Mutations in an antibody Fv against a Rhodothermus marinus protein

The target was the DNA polymerase beta domain protein region from Rhodothermus marinus.

Target sequence: MGTDELTPEQLRAHLQQIGPRFPALQAVYLFGSVAEGRARPDSDVDLALVGPAEALRARYLALLQALVEAGLERADPVLLEEADMVLTLEALRPNCLLYARPDFDVGSYFSRTIRRCWDELKYLKPFRRTLQQYFLKPGSDGTP

Starting Fv, numbered sequentially along each chain: VH: QITLKESGPTLVKPTQTLTLTCTVSGFSLSDYDVHWIRQPPGKALEWLGVISLSGSKYYNAAFMSRLTITKDNSKNQVVLTMNNMDPVDTATYYCAREYFGIIALAYWGQGTLVTVSS VL: DIQMTQSPSSLSASVGDRVTITCKASQDIDDYVAWYQQKPGKAPKLLIYDASNLFTGVPDRFSGSGYGTDFTFTISSLQPEDIATYFCQQDDDPRWTFGQGTKLEIK

This is the structural model for those sequences.
Amino acid sequence: MGTDELTPEQLRAHLQQIGPRFPALQAVYLFGSVAEGRARPDSDVDLALVGPAEALRARYLALLQALVEAGLERADPVLLEEADMVLTLEALRPNCLLYARPDFDVGSYFSRTIRRCWDELKYLKPFRRTLQQYFLKPGSDGTP
Amino acid sequence: QITLKESGPTLVKPTQTLTLTCTVSGFSLSDYDVHWIRQPPGKALEWLGVISLSGSKYYNAAFMSRLTITKDNSKNQVVLTMNNMDPVDTATYYCAREYFGIIALAYWGQGTLVTVSS
Amino acid sequence: DIQMTQSPSSLSASVGDRVTITCKASQDIDDYVAWYQQKPGKAPKLLIYDASNLFTGVPDRFSGSGYGTDFTFTISSLQPEDIATYFCQQDDDPRWTFGQGTKLEIK
């Protein structure tokens, strides 16, 4: 099966089974061409990992192995705690959550993280419009 | 309820240092930028600077040699320090917060008038 | 710095009139303009952001338009409570600048 045939729903099913094996993994987001519906057969499966980077890095090879065993050989996980804000916005922009640890407040994480992206990127015109599209609502007090 | 309130001296002598405190309520300083703006009597508003949610500071170049903005997230306070005050610095000083996703100032303090004279 | 020049500096109009205020930027700032209302002794209130978007809770008689260097603020039907000074602000450059203001009075 080429990467162009993977759906977010299938990936969600895999990550729901894999995620509990990794206690440091707080959440996983899908981004890139698969999340945007433009993947090619040889595209990577871009995965954004939320959690303490040191703890995730200690288990990184085990995570890769679990992904390969599930048939996701082209998985390309990145650690969001170590990512710059451009990569972080790129990873969160599709808003495509695959997994959240039951005790992790993923809603608050997303809101705070997008706010930090806004803080660092808002005067870079391509990112200002992108960020505004997610968060402007009638009647809102400016919280996501 | 989101509020900002400026406090500090209302009269300062030339050459002295002005220190103003913005006390915030209804939001966390770890989540929002806070700006300082002033308005000389009968004149346009002047943006002084900002301290971001992450603690980064950006100053208006016209004031940066004598302006410092700091904050204490645990006390809900943002502090403006302006050295070497002059009578032309007489103004109402405001702190203000952005509405998230809009680079415009939706929440303002009531302002405090600072007079600089002998 | 980007200069914002407003006109007129003062304006007198009757209740129900259409009021127009303009703001000209010294360089192209796309649509990155905000408009504020300020009553005497009070802090400014945000009315319009990004040139044409009405801020939440602001009556729809207020509107804005423009792109590039020329921006317009309009009150479609002036009300007595609209007595205030109005001013524009550019937020294209982080070193924000404000127009000098237009004082609006009711005849």

All structures and changes in binding described here were predicted, and none was measured.

1. The first candidate combined VH Y99→T, F100→H and I103→Q in CDR-H3. VH Y99 had lain along target S140 to G142, F100 against target I114, R115, W118 and G142, and I103 against target W118, K122, Y123 and R128. The candidate ranked worse and was dropped. Its pose was too uncertain to interpret, so no single mutation could be blamed.

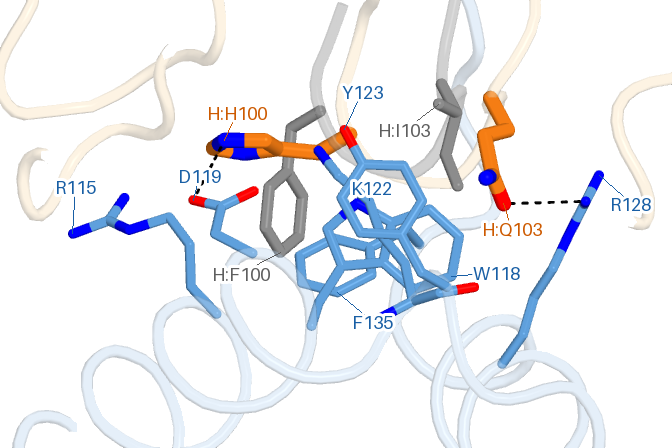
VH F100→H and I103→Q near target R115, W118, K122 and Y123, with old side chains in gray, new ones in orange and target residues in blue. These views use one predicted model apiece and draw its polar contacts as dashes; the text follows the consensus of the predictions, so the two can differ.

2. VL W96→R changed a CDR-L3 residue that hydrogen-bonded to target Y123. The mutation was predicted to be helpful, and this candidate became the parent. Arginine kept the bond and also packed against Y123, which may have contributed. It sat near the like charge of target K122, however, and VL D50 lost its salt bridge to target R128.

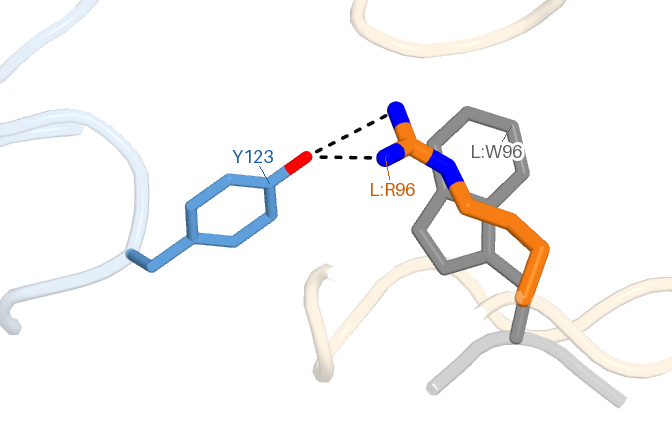
VL W96→R beside target Y123.

3. VH S30→T, S54→M and I103→A came together. VH S30 had made no lasting contact, S54 had hydrogen-bonded to target D119, and I103 had touched target W118, K122, Y123 and R128. The predicted effect was positive, and all three were carried forward. VH T30 remained unengaged, M54 rested against target R116, and A103 only grazed target W118 and R128, while VH F100 gained target L136. Flexible methionine may suit the aliphatic stretch of an arginine side chain, but its contribution was not isolated.

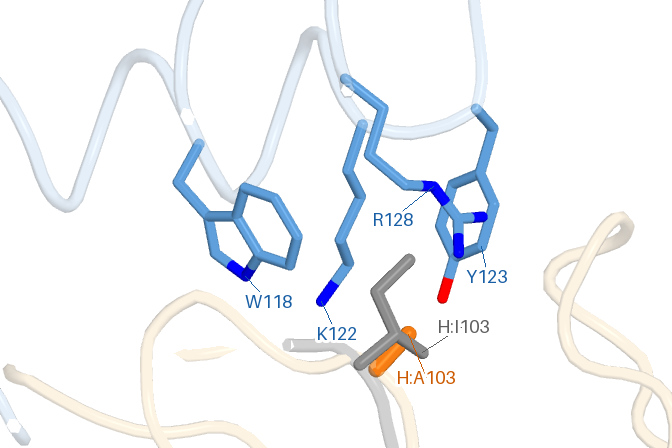
VH I103→A among target W118, K122, Y123 and R128.

4. VL Y32→F removed the hydroxyl from a CDR-L1 ring that leaned on target R128. It was predicted to be harmless, without improving on the parent, which stayed. Phenylalanine contacted target K125, R128 and R129, suggesting that the hydroxyl was dispensable.

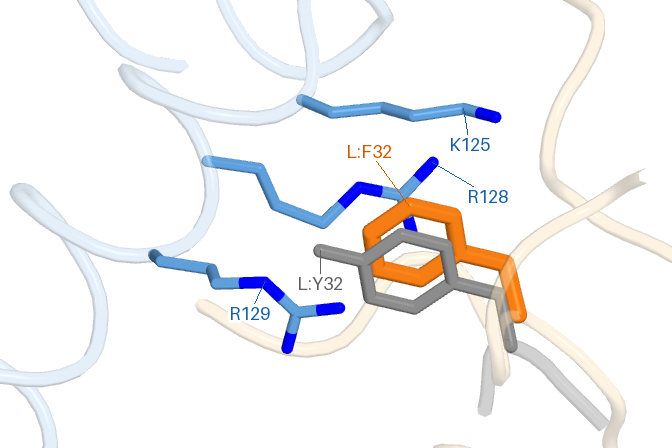
VL Y32→F with target K125, R128 and R129.

5. VL D30→E and Y32→K altered, respectively, a salt bridge to target K125 and the ring against target R128. The candidate ranked level with the parent and was not kept. In a shifted pose, VL E30 paired with target R129, VL K32 found no stable partner, and VH T30 gained hydrogen bonds to target R112 and R116. The new contacts may have offset the loss of the ring.

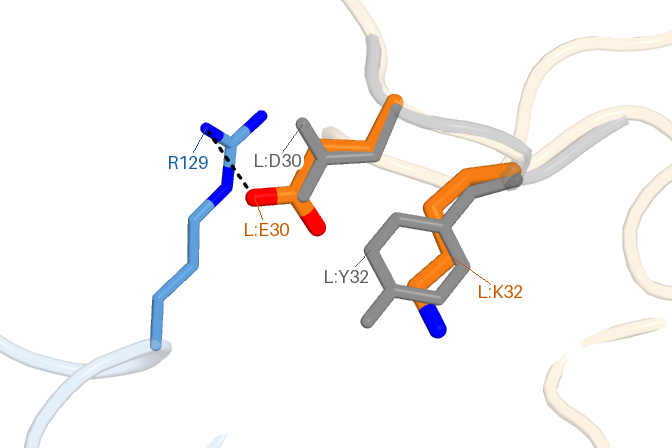
VL D30→E and Y32→K near target R129, with the old binder superimposed on the new pose.

6. VH F100→Y added a hydroxyl to the ring touching target I114, R115, W118, L136 and G142. The computed effect was neutral, and phenylalanine was retained. Tyrosine lay against target R115, L136 and D141, so this parent apparently accommodated either ring.

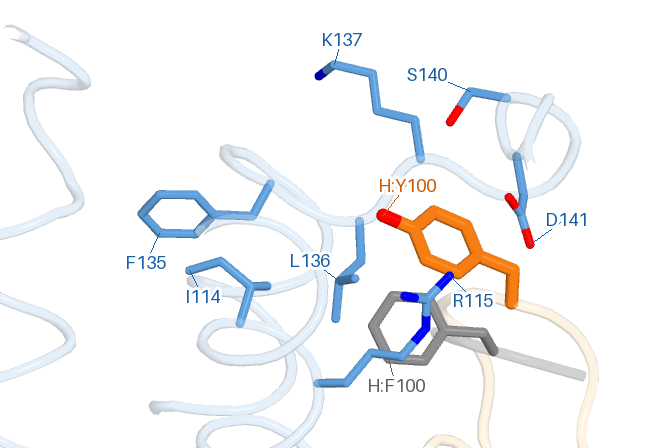
VH F100→Y with target I114, R115, L136 and D141.

7. VH L53→Y was paired with VL D92→R. The leucine had packed against target R116 and D119, and the aspartate had formed a salt bridge with target K125. The pair was computed to be unfavorable and was discarded. VH Y53 kept the packing and added hydrogen bonds to target E120 and the R116 backbone, while VL R92 bonded to the backbone of target Y123. Replacing an acid with a positive charge near target K125 was a plausible cost, although VH F100 also lost target L136 and neither mutation was tested alone.

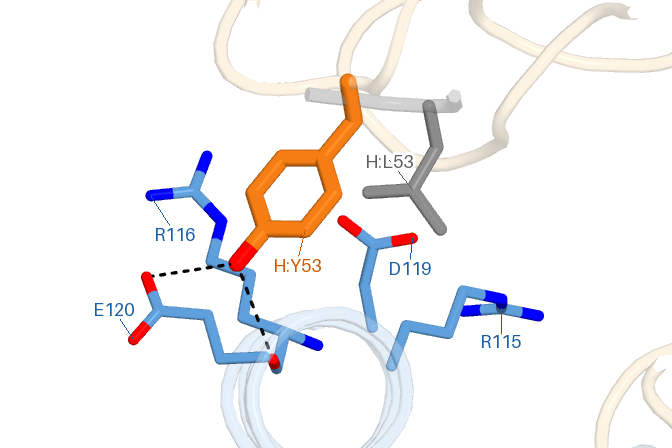
VH L53→Y beside target R115, R116, D119 and E120.

8. VL R96→W reverted the arginine that both packed against and hydrogen-bonded to target Y123. The ranking was essentially unchanged, and arginine stayed. Tryptophan kept the hydrogen bond, VL D50 regained its salt bridge to target R128, and VL Y32 bonded to target R129. The advantage of arginine in candidate 2 therefore seemed to depend on the surrounding sequence.

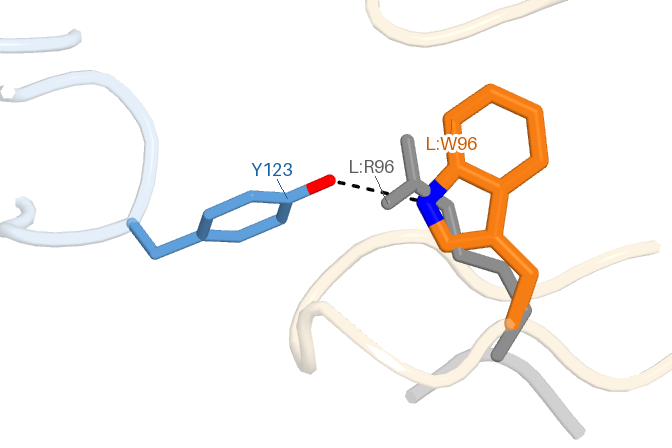
VL R96→W beside target Y123.

9. VH D31→Y replaced a CDR-H1 acid that rested against target R115. The predicted effect was negligible, and the parent was kept. Tyrosine touched both target R112 and R115. Aromatic rings can lie well against arginine, but here the extra contact may only have balanced the lost charge and the loss of contact between VH F100 and target L136.

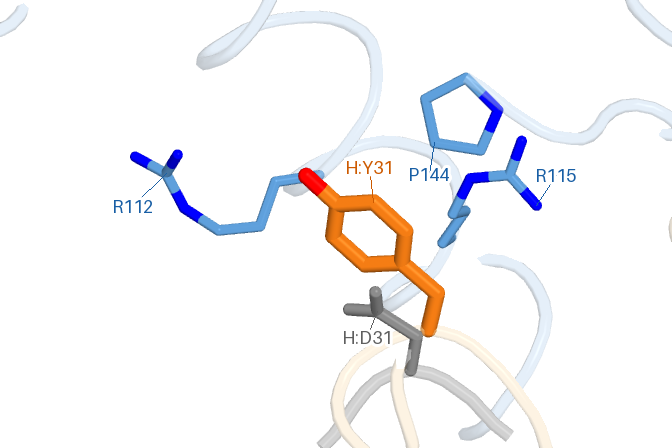
VH D31→Y with target R112, R115 and P144.

10. VH Y99→S and I102→L were made in CDR-H3. The tyrosine had lain along target G139 to D141, bonding to the backbone of G139 and S140, and the isoleucine had only brushed target W118. This candidate ranked far better and became the parent. VH S99 made no persistent contact, while L102 packed against target P138. VH F100 left target R115 and W118 and lay along the target's C-terminal loop. In CDR-H1, VH T30 gained a backbone hydrogen bond to target R112, and VH D31 gained a backbone hydrogen bond and a salt bridge to target R115. Removing the bulky tyrosine may have let the loops settle differently, though the leucine could also have been responsible.

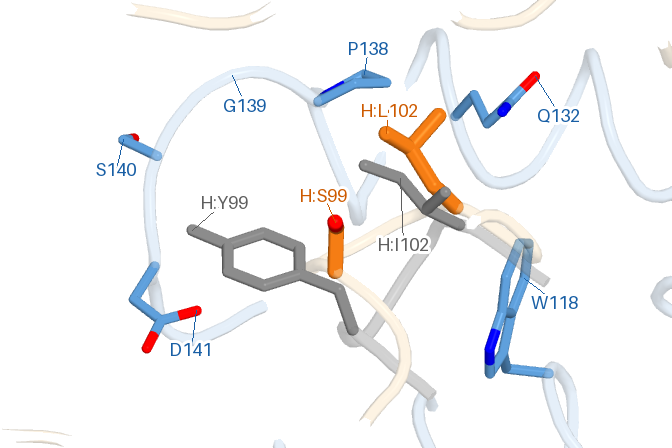
VH Y99→S and I102→L with target W118, Q132 and P138 to D141.

11. VH L102→I and VL R96→L changed the residues contacting target P138 and Y123, respectively. Together they were predicted to be very harmful and were rejected. VH I102 still reached P138, but VL L96 made no hydrogen bond and scarcely met Y123. VH T30 and D31 lost bonds to target R112 and R115. Both tryptophan and arginine at VL 96 had hydrogen-bonded to Y123, so that loss may have mattered, as may the effect of a beta-branched isoleucine on the shape of CDR-H3.

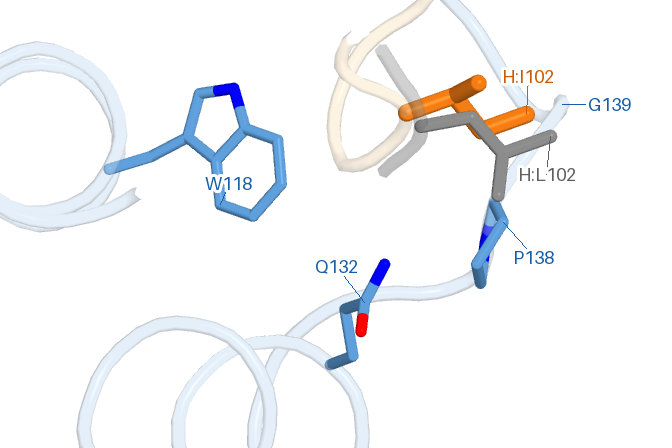
VH L102→I near target W118, Q132, P138 and G139.

12. VH M54→A and F100→D removed two large hydrophobic side chains. The methionine had covered target R116 and D119, and the phenylalanine target L136, K137 and S140 to P144. The predicted effect was strongly negative, and the parent stood. VH A54 hardly reached target D119. VH D100 touched target F135 and formed a salt bridge with target R115, while VH D31 lost its bridges to target R112 and R115. The new charge pair probably could not replace these and the lost packing.

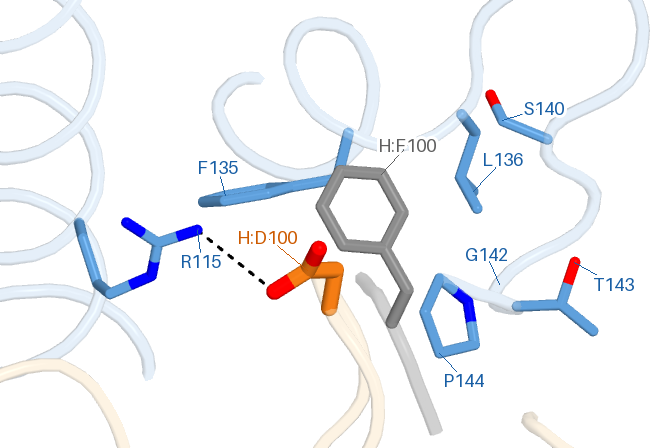
VH F100→D with target R115, F135, L136 and G142 to P144.

13. VH D31→T and D33→E altered two CDR-H1 acids. The first had bridged to target R112 and R115, and the second to target K122 while lying near target D119. The candidate was computed to be highly unfavorable and was set aside. VH T31 kept only packing against R115, E33 preserved the old contacts, and VH S52 lost its hydrogen bond to target D119. Losing the charge at VH 31 was a likely cost, since it now made salt bridges that were absent when tyrosine was tolerated in candidate 9. The longer glutamate may also have disturbed its neighbours.

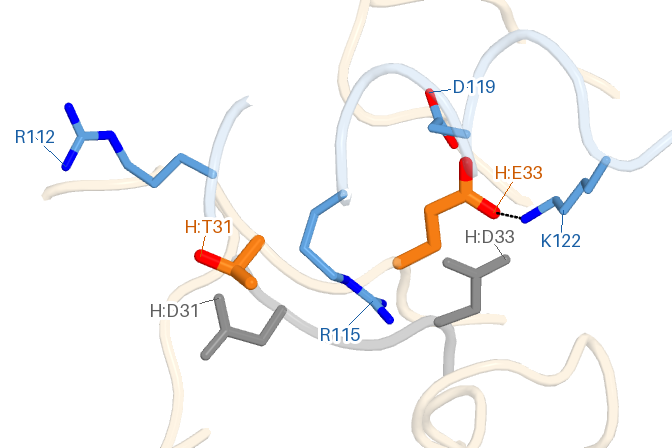
VH D31→T and D33→E facing target R112, R115, D119 and K122.

14. VH T30→S was combined with VH Y107→E. The threonine backbone had bonded to target R112, and the tyrosine had made only glancing contact with target D141. The pair ranked worse and was not adopted. Neither new residue held a contact, VH D31 lost its salt bridges, and VH F100 regained target R115 and W118 while losing K137. Threonine may have helped position CDR-H1, or glutamate may have been repelled by target D141.

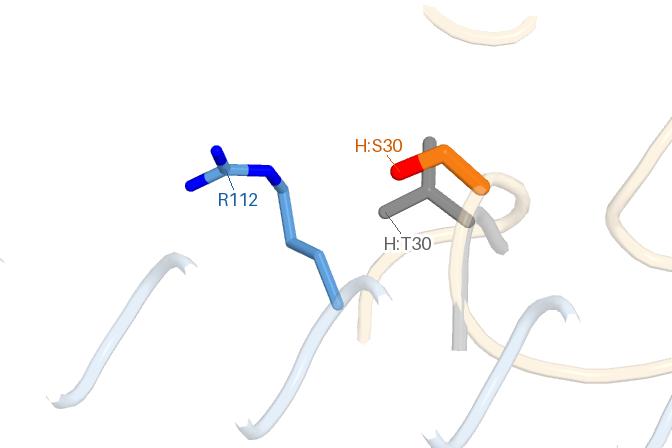
VH T30→S beside target R112.

15. VH M54→I and F100→Y changed the methionine on target R116 and D119 and the ring along the target's C-terminal loop. The candidate ranked far worse, leaving the parent in place. VH I54 touched target R116 and E120, and Y100 kept only target L136 and G142. Bonds from VH T30 and D31 to target R112, and from VH S52 to target D119, disappeared. Tyrosine had been harmless in candidate 6, so the rearranged loop may have become less tolerant of a hydroxyl, or isoleucine may have fitted CDR-H2 poorly.

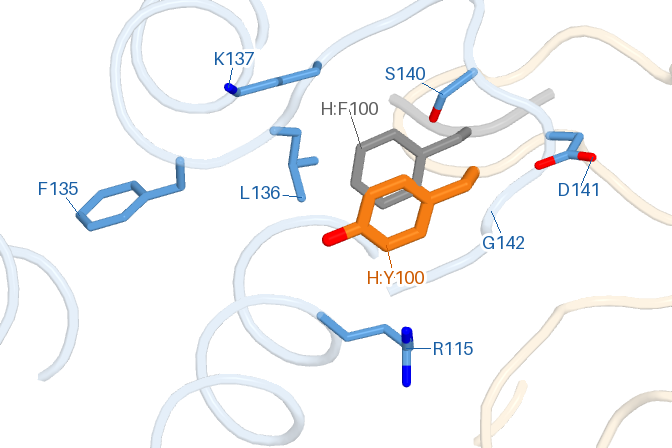
VH F100→Y with target R115, L136, K137 and S140 to G142.

The best design was candidate 10, which ranked far better than the start and had a confidently predicted interface. It carried VH S30→T, S54→M, Y99→S, I102→L and I103→A, with VL W96→R.

Final Fv: VH: QITLKESGPTLVKPTQTLTLTCTVSGFSLTDYDVHWIRQPPGKALEWLGVISLMGSKYYNAAFMSRLTITKDNSKNQVVLTMNNMDPVDTATYYCARESFGLAALAYWGQGTLVTVSS VL: DIQMTQSPSSLSASVGDRVTITCKASQDIDDYVAWYQQKPGKAPKLLIYDASNLFTGVPDRFSGSGYGTDFTFTISSLQPEDIATYFCQQDDDPRRTFGQGTKLEIK

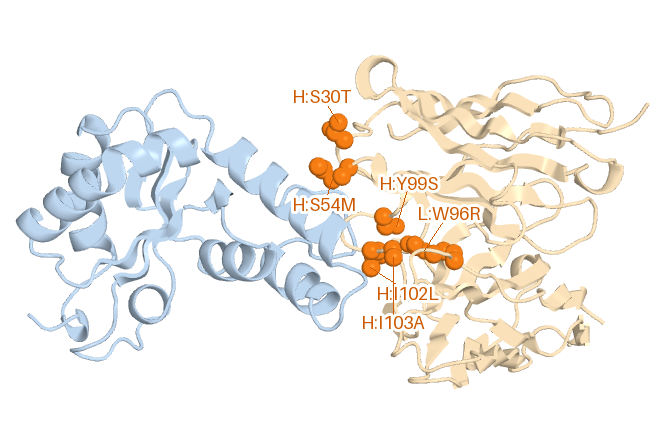
The final complex, with the target in pale blue, the binder in pale orange and the side chains that differ from the start as orange spheres.

Against this largely basic site, the predictions favored a binder that kept acids opposite the positive charges: VH D31 at target R112 and R115, VH D33 and E98 at target K122, VL D30 and D92 at target K125, VL D91 at target R128 and VL D31 at target R129. Several of these were never varied. In CDR-H3 they favored small residues at VH 99 and 103, with hydrophobic F100 and L102 against the target's C-terminal loop. VH T30 at target R112 and VH M54 over target R116 and D119 completed the preferred set, though all the VH gains came from combined mutations. VL 96 appeared to need a hydrogen-bond donor for target Y123, whereas VL 32 was tolerant. The predictions disfavored combinations that removed the acid at VH 31 or VL 92, replaced VH M54 and F100 together, or loosened the hold of CDR-H1 on target R112.